User: The target is a 2OG-Fe(II) oxygenase from Denitrobaculum tricleocarpae.

Target sequence: MQGAAPYGVLQYVIRNRQIQKYLDEKLARRIRPEVEKAFQTGFSKREDYRIAAYAAASGDSLAAHRDNPTAKTRHRRFSVFVTLNAEDFEGGALRFREYGCQDYRVGTGSAIIWSCSLLHEVRPVTQGQRFILGTHFFGN

Starting nanobody, numbered sequentially: QVQLQESGGGLVQAGGSLRLSCAASGSTSIPLSAGWYRQAPGKQREFVAISLFDVPFYAGSVKGRFTISRDNAKNTVYLQMNSLEPEDTAVYYCNVYANGERYWGQGTQVTVSA

Predicted structure:
Amino acid sequence: MQGAAPYGVLQYVIRNRQIQKYLDEKLARRIRPEVEKAFQTGFSKREDYRIAAYAAASGDSLAAHRDNPTAKTRHRRFSVFVTLNAEDFEGGALRFREYGCQDYRVGTGSAIIWSCSLLHEVRPVTQGQRFILGTHFFGN
Amino acid sequence: QVQLQESGGGLVQAGGSLRLSCAASGSTSIPLSAGWYRQAPGKQREFVAISLFDVPFYAGSVKGRFTISRDNAKNTVYLQMNSLEPEDTAVYYCNVYANGERYWGQGTQVTVSA
Repeated sequence: MQGAAPYGVLQYVIRNRQIQKYLDEKLARRIRPEVEKAFQTGFSKREDYRIAAYAAASGDSLAAHRDNPTAKTRHRRFSVFVTLNAEDFEGGALRFREYGCQDYRVGTGSAIIWSCSLLHEVRPVTQGQRFILGTHFFGN
Repeated sequence: QVQLQESGGGLVQAGGSLRLSCAASGSTSIPLSAGWYRQAPGKQREFVAISLFDVPFYAGSVKGRFTISRDNAKNTVYLQMNSLEPEDTAVYYCNVYANGERYWGQGTQVTVSA
């Protein structure tokens, strides 16, 4: 098992510093002002970037959960993922069941950001393979 | 725009090996992902292997037998295919995500005889 979080899906940590710097510039720096506008607060730190893989062959999904429920994760304020291959899978939408049945799915290279305290799930991937890049932001 | 050229396909006996290459030209940025898909006659195109940034992922049916790698100096992606089986017979397509867009090669035929 390759470092699965409470999600139950395979995750890989990005260790390459040049890629980390690229993601900081292209993702974190662009997100910060939008988070400050939307939430009236910011972040100064991030966890490692991770790639998660969801396969239809094994029916991969994530049961409803929050991203900050334990002492180890209490620091987390915002979650983000970027879809890496939207054209290659079906299903796999993000849902916030406490707020209705709306499914959220974005195109390749696009991000979804939410508060780590929101209950959310990933619906089953029903065809293909879903890849996302994710992290959690924290600090001030 | 980016142009992709696959090579290395051919006819091989079961148990054999082939190495596919995909050379990219015209790129103005380093590809963020590069991968291989395949399509057998009468079937949907399916995922084989992908390098997302520098992290490789494989379809369950090829894990342990196939290896994806990159040579950034040559702007080339490779797929080393070992222990080939007749079920691996397909047209293999290179795929690259670069410049905010996704590019496909024209494909190379791999045929594995019993």

Advisor: All structures and binding outcomes here are computed predictions, not experimental measurements.

User: Tell me plainly whether F53Y+F57H+R102S helps or harms binding.

Advisor: It is predicted to harm it greatly. In the parent, CDR2's Phe53 touches target Ile14, Ile19 and Leu23, its Phe57 touches target Tyr12, Ile51, Ala53 and Phe131, and CDR3's Arg102 forms salt bridges with target Glu87 and Asp88. The variant has no reliable pose, so the blame cannot be divided.

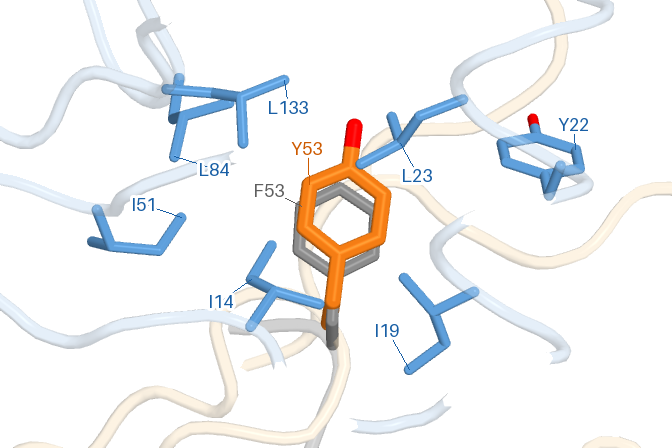
F53Y near target Ile14, Ile19 and Leu23, with the old side chain gray, the new orange and target residues blue. Here and below, any dashes link polar atoms that lie close in one sampled model; the text follows the consensus of the predictions, so the two can differ.

User: Is F53I an upgrade?

Advisor: No, a large predicted downgrade. Ile53 keeps target Ile14 and Ile19 but trades Leu23 for Ile51, while framework Phe47 loses target Gln129. Being hydrophobic is apparently not enough here.

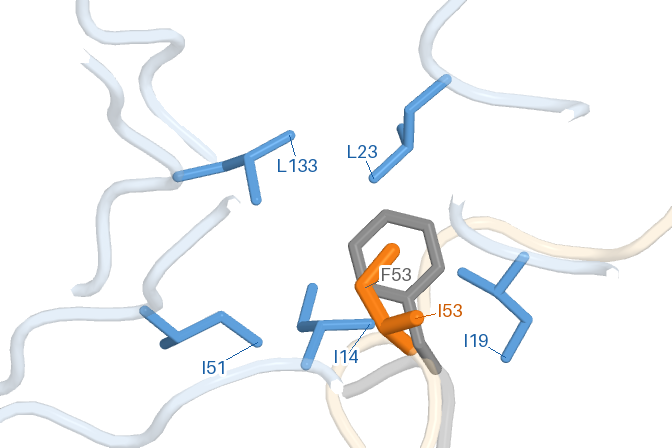
F53I with target Ile14, Ile19, Leu23 and Ile51.

User: What would you anticipate from D54N+Y97E?

Advisor: Essentially no change in predicted binding, so the parent stays. CDR2's residue 54 still touches target Ile19, CDR3's residue 97 still touches target Thr108, and binder Phe53 adds target Leu84. Neither the charge at 54 nor the ring at 97 seems essential.

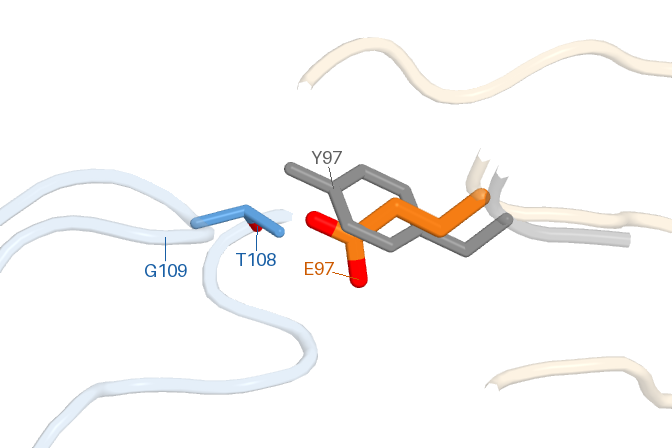
Y97E beside target Thr108 and Gly109.

User: I'm worried V55L+F57M might wreck binding. Should I be?

Advisor: Yes, binding is predicted to worsen. In CDR2, Leu55 keeps valine's contacts with target Tyr12 and Ile51, but Met57 loses target Ile51 and Ala53. A flexible chain may cover those strand residues less well than a flat ring, though neither change is isolated.

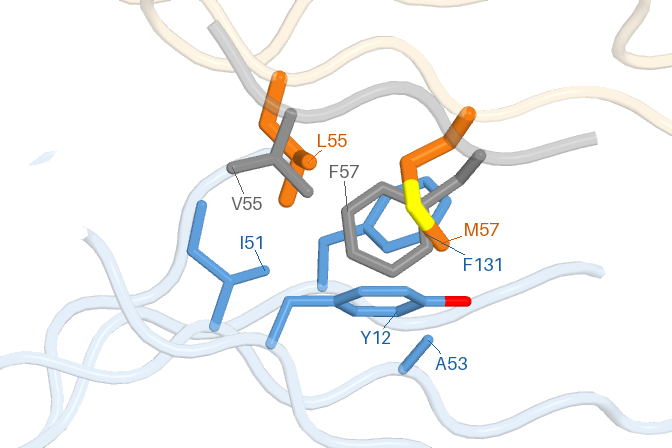
F57M and V55L with target Tyr12, Ile51, Ala53 and Phe131.

User: Does F53Q+V55L+R102L help or harm?

Advisor: It harms predicted binding badly, leaving no trustworthy pose. Gln53 brings a polar group to a hydrophobic patch, and Leu102 cannot form salt bridges with target Glu87 and Asp88. Any of the three changes could contribute.

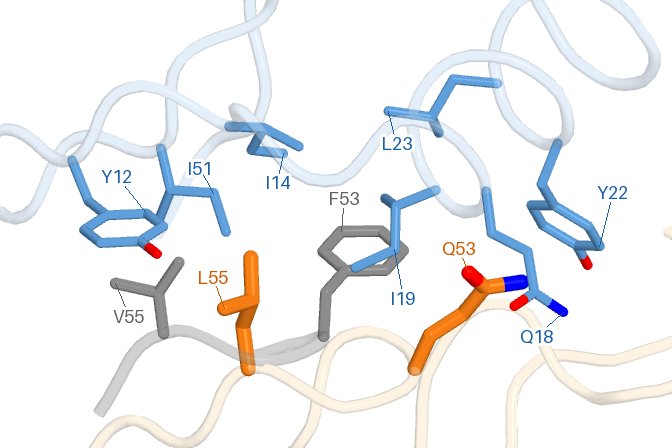
F53Q and V55L with target Tyr12, Ile19, Leu23 and Ile51.

User: Is I50F+D54H an upgrade?

Advisor: No, a steep predicted downgrade, with no dependable placement on the target. The parent's Ile50, in CDR2, rests against target Phe131, and its Asp54 against target Ile19. Bulkier rings might crowd either spot.

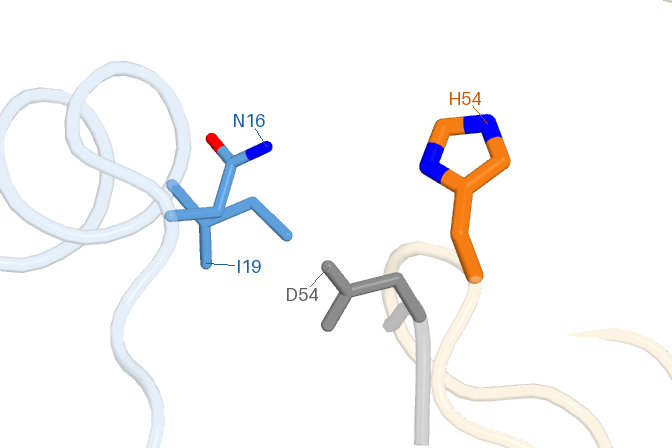
D54H near target Asn16 and Ile19.

User: What outcome would you expect from I50M?

Advisor: A predicted decline. Met50 loses steady contact with target Phe131, although binder Arg102 gains target Asn85 and a hydrogen bond to target Leu84's backbone. Isoleucine's compact, branched shape probably sits better against the ring.

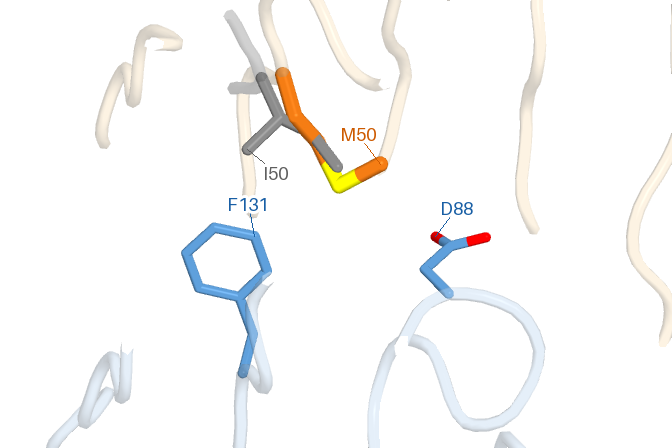
I50M with target Asp88 and Phe131.

User: Should I worry about L32Y+I50E+F57Y?

Advisor: Yes, binding is predicted to worsen sharply, and the variant cannot be placed with confidence. CDR1's Leu32 has no steady contact to lose, but the parent's Ile50 and Phe57 both touch target Phe131. A charge and a hydroxyl there could be costly to bury.

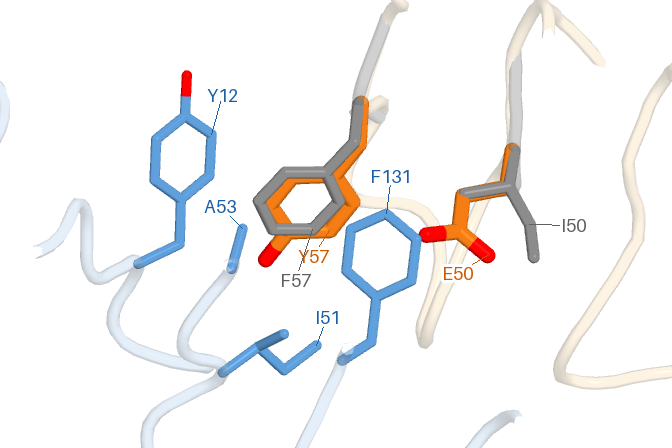
F57Y and I50E near target Tyr12 and Phe131, with the variant laid onto the parent's pose.

User: Plainly, does F53Y alone help or harm?

Advisor: It harms predicted binding. Tyr53 keeps phenylalanine's contacts and adds target Tyr22, while binder Asp54 gains a hydrogen bond to target Asn16's backbone. However, binder Tyr37 loses its hydrogen bond to target Asp88, and binder Phe47 and Ile50 lose target Gln129 and Phe131, respectively. The extra hydroxyl may shift the whole nanobody.

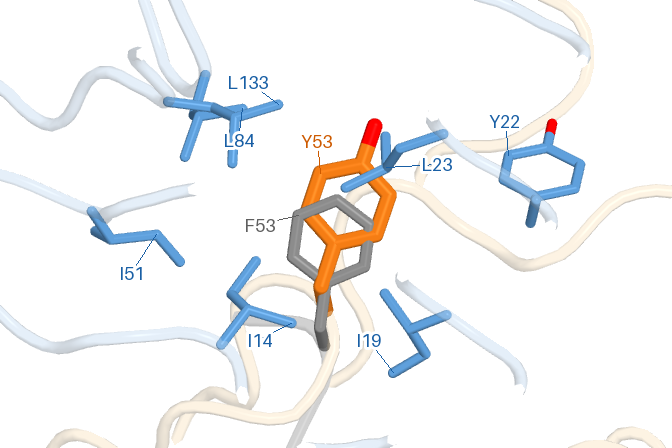
F53Y with target Ile14, Ile19, Tyr22 and Leu23.

User: Would L32V+F53T+D54T be an upgrade?

Advisor: No, a major predicted downgrade. The changes put three small, beta-branched residues into CDR1 and CDR2, two replacing contacts with target Ile19. No reliable pose emerges, so the cause stays unclear.

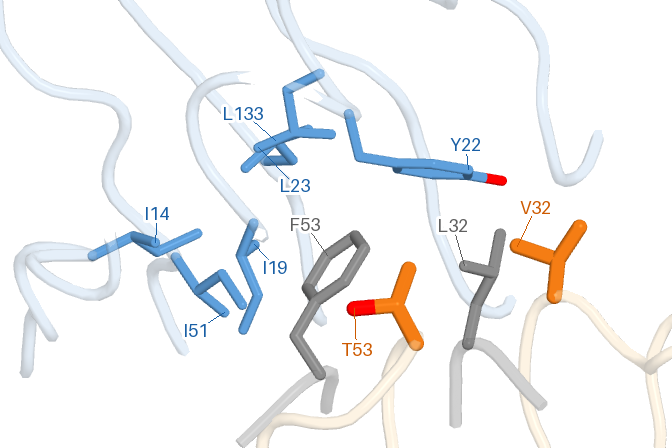
F53T and L32V with target Ile19, Tyr22 and Leu23.

User: If you tried Y97L, what would you anticipate?

Advisor: A predicted improvement, and it becomes the parent. Leu97 keeps target Thr108 and adds Leu84, while binder Arg102 gains target Asn85 and Thr108. Leucine probably nestles against these loops better than the larger ring, perhaps letting the arginine settle too.

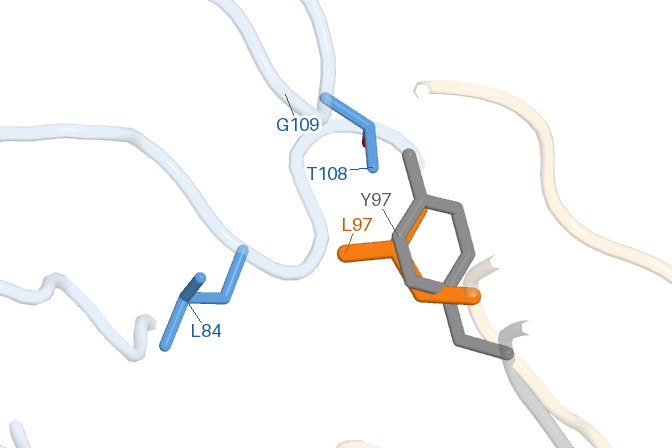
Y97L with target Leu84, Thr108 and Gly109.

User: I'm worried L32I+S33T+L52I might wreck binding. Should I be?

Advisor: No, it should enhance predicted binding, and all three changes carry forward. In CDR1, Thr33 reaches target Leu84 where serine had no steady contact, while Ile32 only grazes target Tyr22, which leucine leans on in the parent, and Leu84. CDR2's Ile52 retains target Ile51, Leu84 and Phe131. Binder Phe53 moves toward target Tyr22, leaving Ile14, Ile51 and Leu133. Threonine's added methyl may help, but no change is isolated.

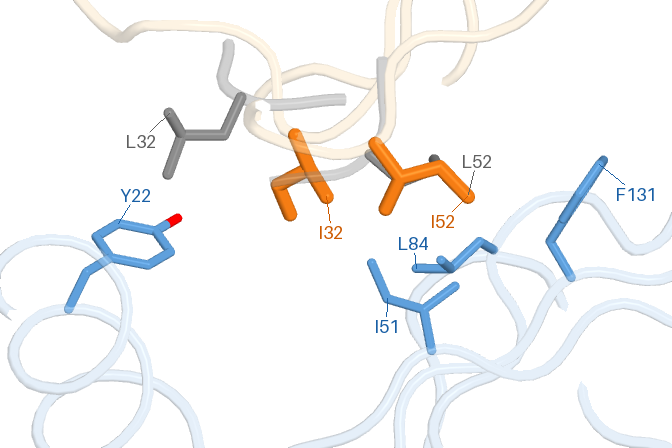
L52I and L32I with target Tyr22, Ile51, Leu84 and Phe131.

User: Tell me whether L97I helps or harms.

Advisor: It harms predicted binding severely. Ile97 touches target Leu84 and Thr108 just as leucine does, so the contacts don't explain it. Branching closer to the backbone may fit poorly here.

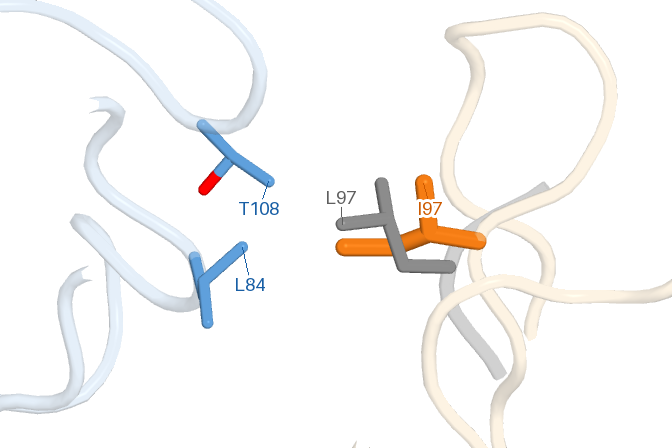
L97I beside target Leu84 and Thr108.

User: Is F53S+A98V an upgrade?

Advisor: Yes, a predicted upgrade, and the new parent. Ser53 gives up target Tyr22 and Leu23, keeps Ile19 and gains Ile14. CDR3's residue 98 has no steady contact before or after. Meanwhile, binder Ile30 and Ile32 gain target Ile19, and Ile32 settles against target Tyr22. Removing the ring may let CDR1 approach this helix, though Val98 could contribute indirectly.

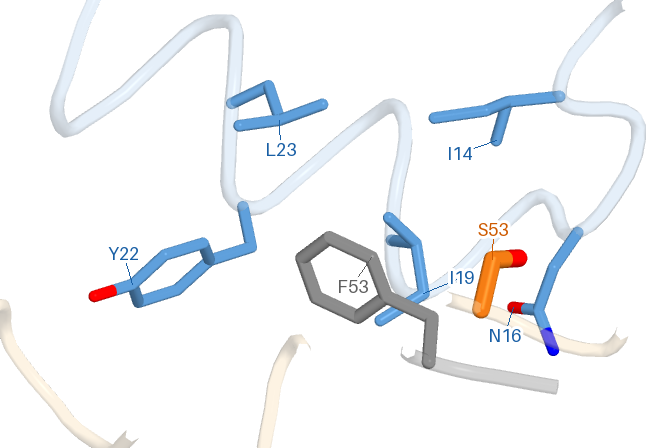
F53S with target Ile14, Ile19, Tyr22 and Leu23.

User: What would you expect from T33W+V55F+F57M?

Advisor: A large predicted decline. Trp33 adds target Asn85 and Phe131, but Phe55 loses target Ile51, and Met57 loses target Ile51 and Ala53. Binder Phe47 also loses target Phe131, and binder Ser53 loses target Ile19. The added bulk may disrupt packing across the strands.

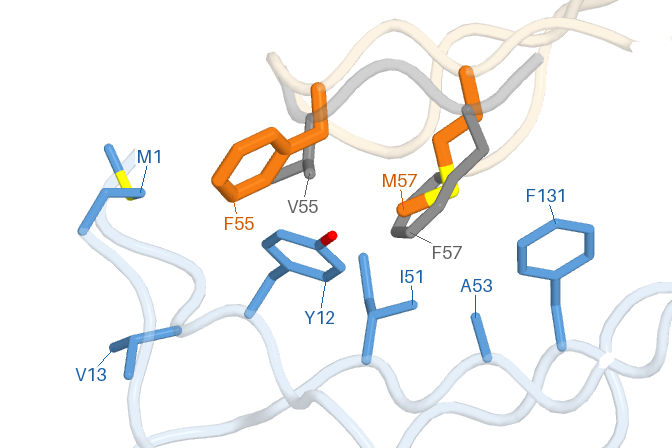
F57M and V55F with target Tyr12, Ile51, Ala53 and Phe131.

User: Is I30L+R102H cause for worry?

Advisor: Yes, binding is predicted to worsen greatly. Leu30 keeps target Gln18 and Ile19, but His102 holds only target Thr108, losing Asn85 and the salt bridges to Glu87 and Asp88. Shorter and mostly neutral, histidine is the likelier cause, though binder Ile32 and Ser53 also lose target Ile19.

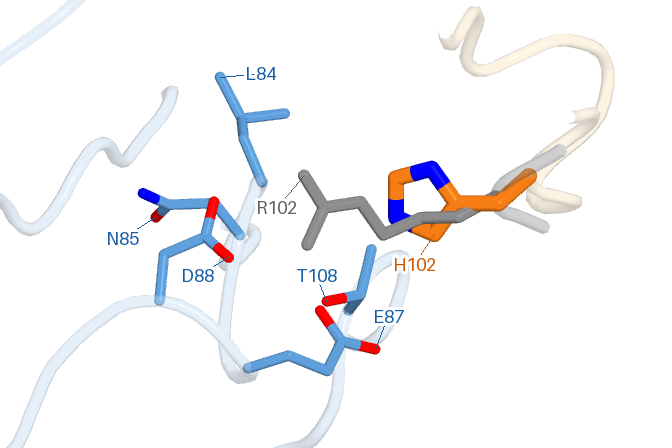
R102H with target Asn85, Glu87, Asp88 and Thr108.

User: Does F57Y+R102H help or harm?

Advisor: It harms predicted binding heavily. Tyr57 keeps target Ala53 and Phe131 but loses Tyr12 and Ile51. His102 gains a hydrogen bond to target Leu84's backbone but again lacks the salt bridges. Binder Val55 loses target Ile51, and binder Ile32 and Ser53 lose target Ile19. Either change could be responsible.

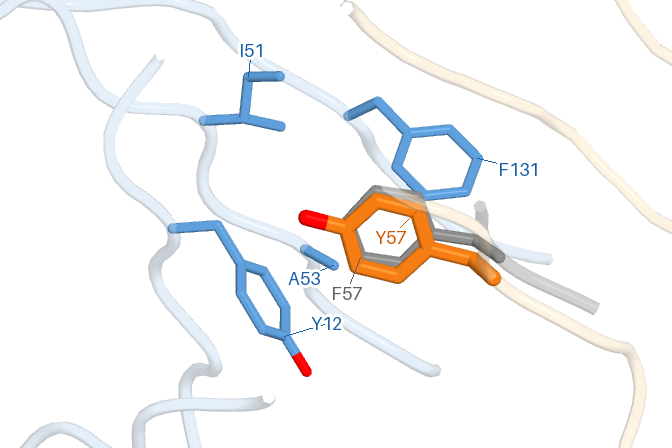
F57Y with target Tyr12, Ile51, Ala53 and Phe131.

User: Which design comes out best?

Advisor: The one carrying L32I+S33T+L52I+F53S+Y97L+A98V, predicted to bind far better than the start, with a confidently modelled interface.

Final sequence: QVQLQESGGGLVQAGGSLRLSCAASGSTSIPITAGWYRQAPGKQREFVAISISDVPFYAGSVKGRFTISRDNAKNTVYLQMNSLEPEDTAVYYCNVLVNGERYWGQGTQVTVSA

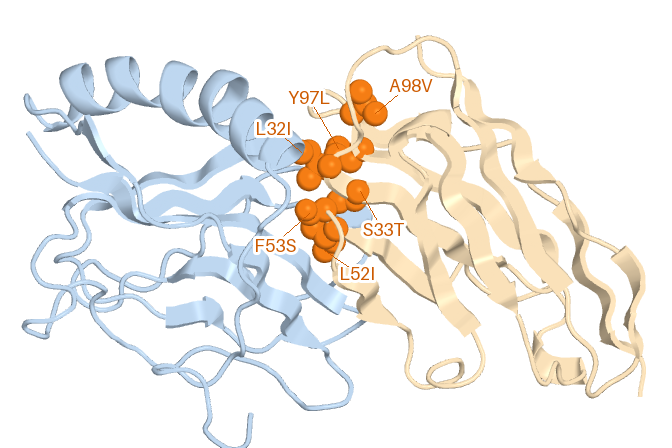
The final complex, with the target pale blue, the binder pale orange and side chains that differ from the start as orange spheres.

User: So what does this target want from a binder?

Advisor: The predictions favor closely fitted hydrophobic side chains. Binder Phe47, Ile50, Ile52, Val55 and Phe57 cover the surface around target Tyr12, Ile51 and Phe131, while binder Thr33 and Leu97 meet target Leu84. Binder Ile30 and Ile32 lie against the helix bearing target Ile19, where a small Ser53 suits the final CDR1, at least alongside Val98.

They also favor a long, positively charged Arg102 facing target Glu87 and Asp88. Hydrogen bonds from binder Tyr37, Asp54 and Asn99 reach target Asp88, Asn16 and Tyr22, respectively.

Single changes argue against methionine at binder position 50, isoleucine at 97, and isoleucine or tyrosine at 53 in the starting design. Every variant replacing binder Phe57 or Arg102 also fares worse, though always with other changes present. Extra bulk is best avoided where it gains a local contact but loosens the rest of the interface.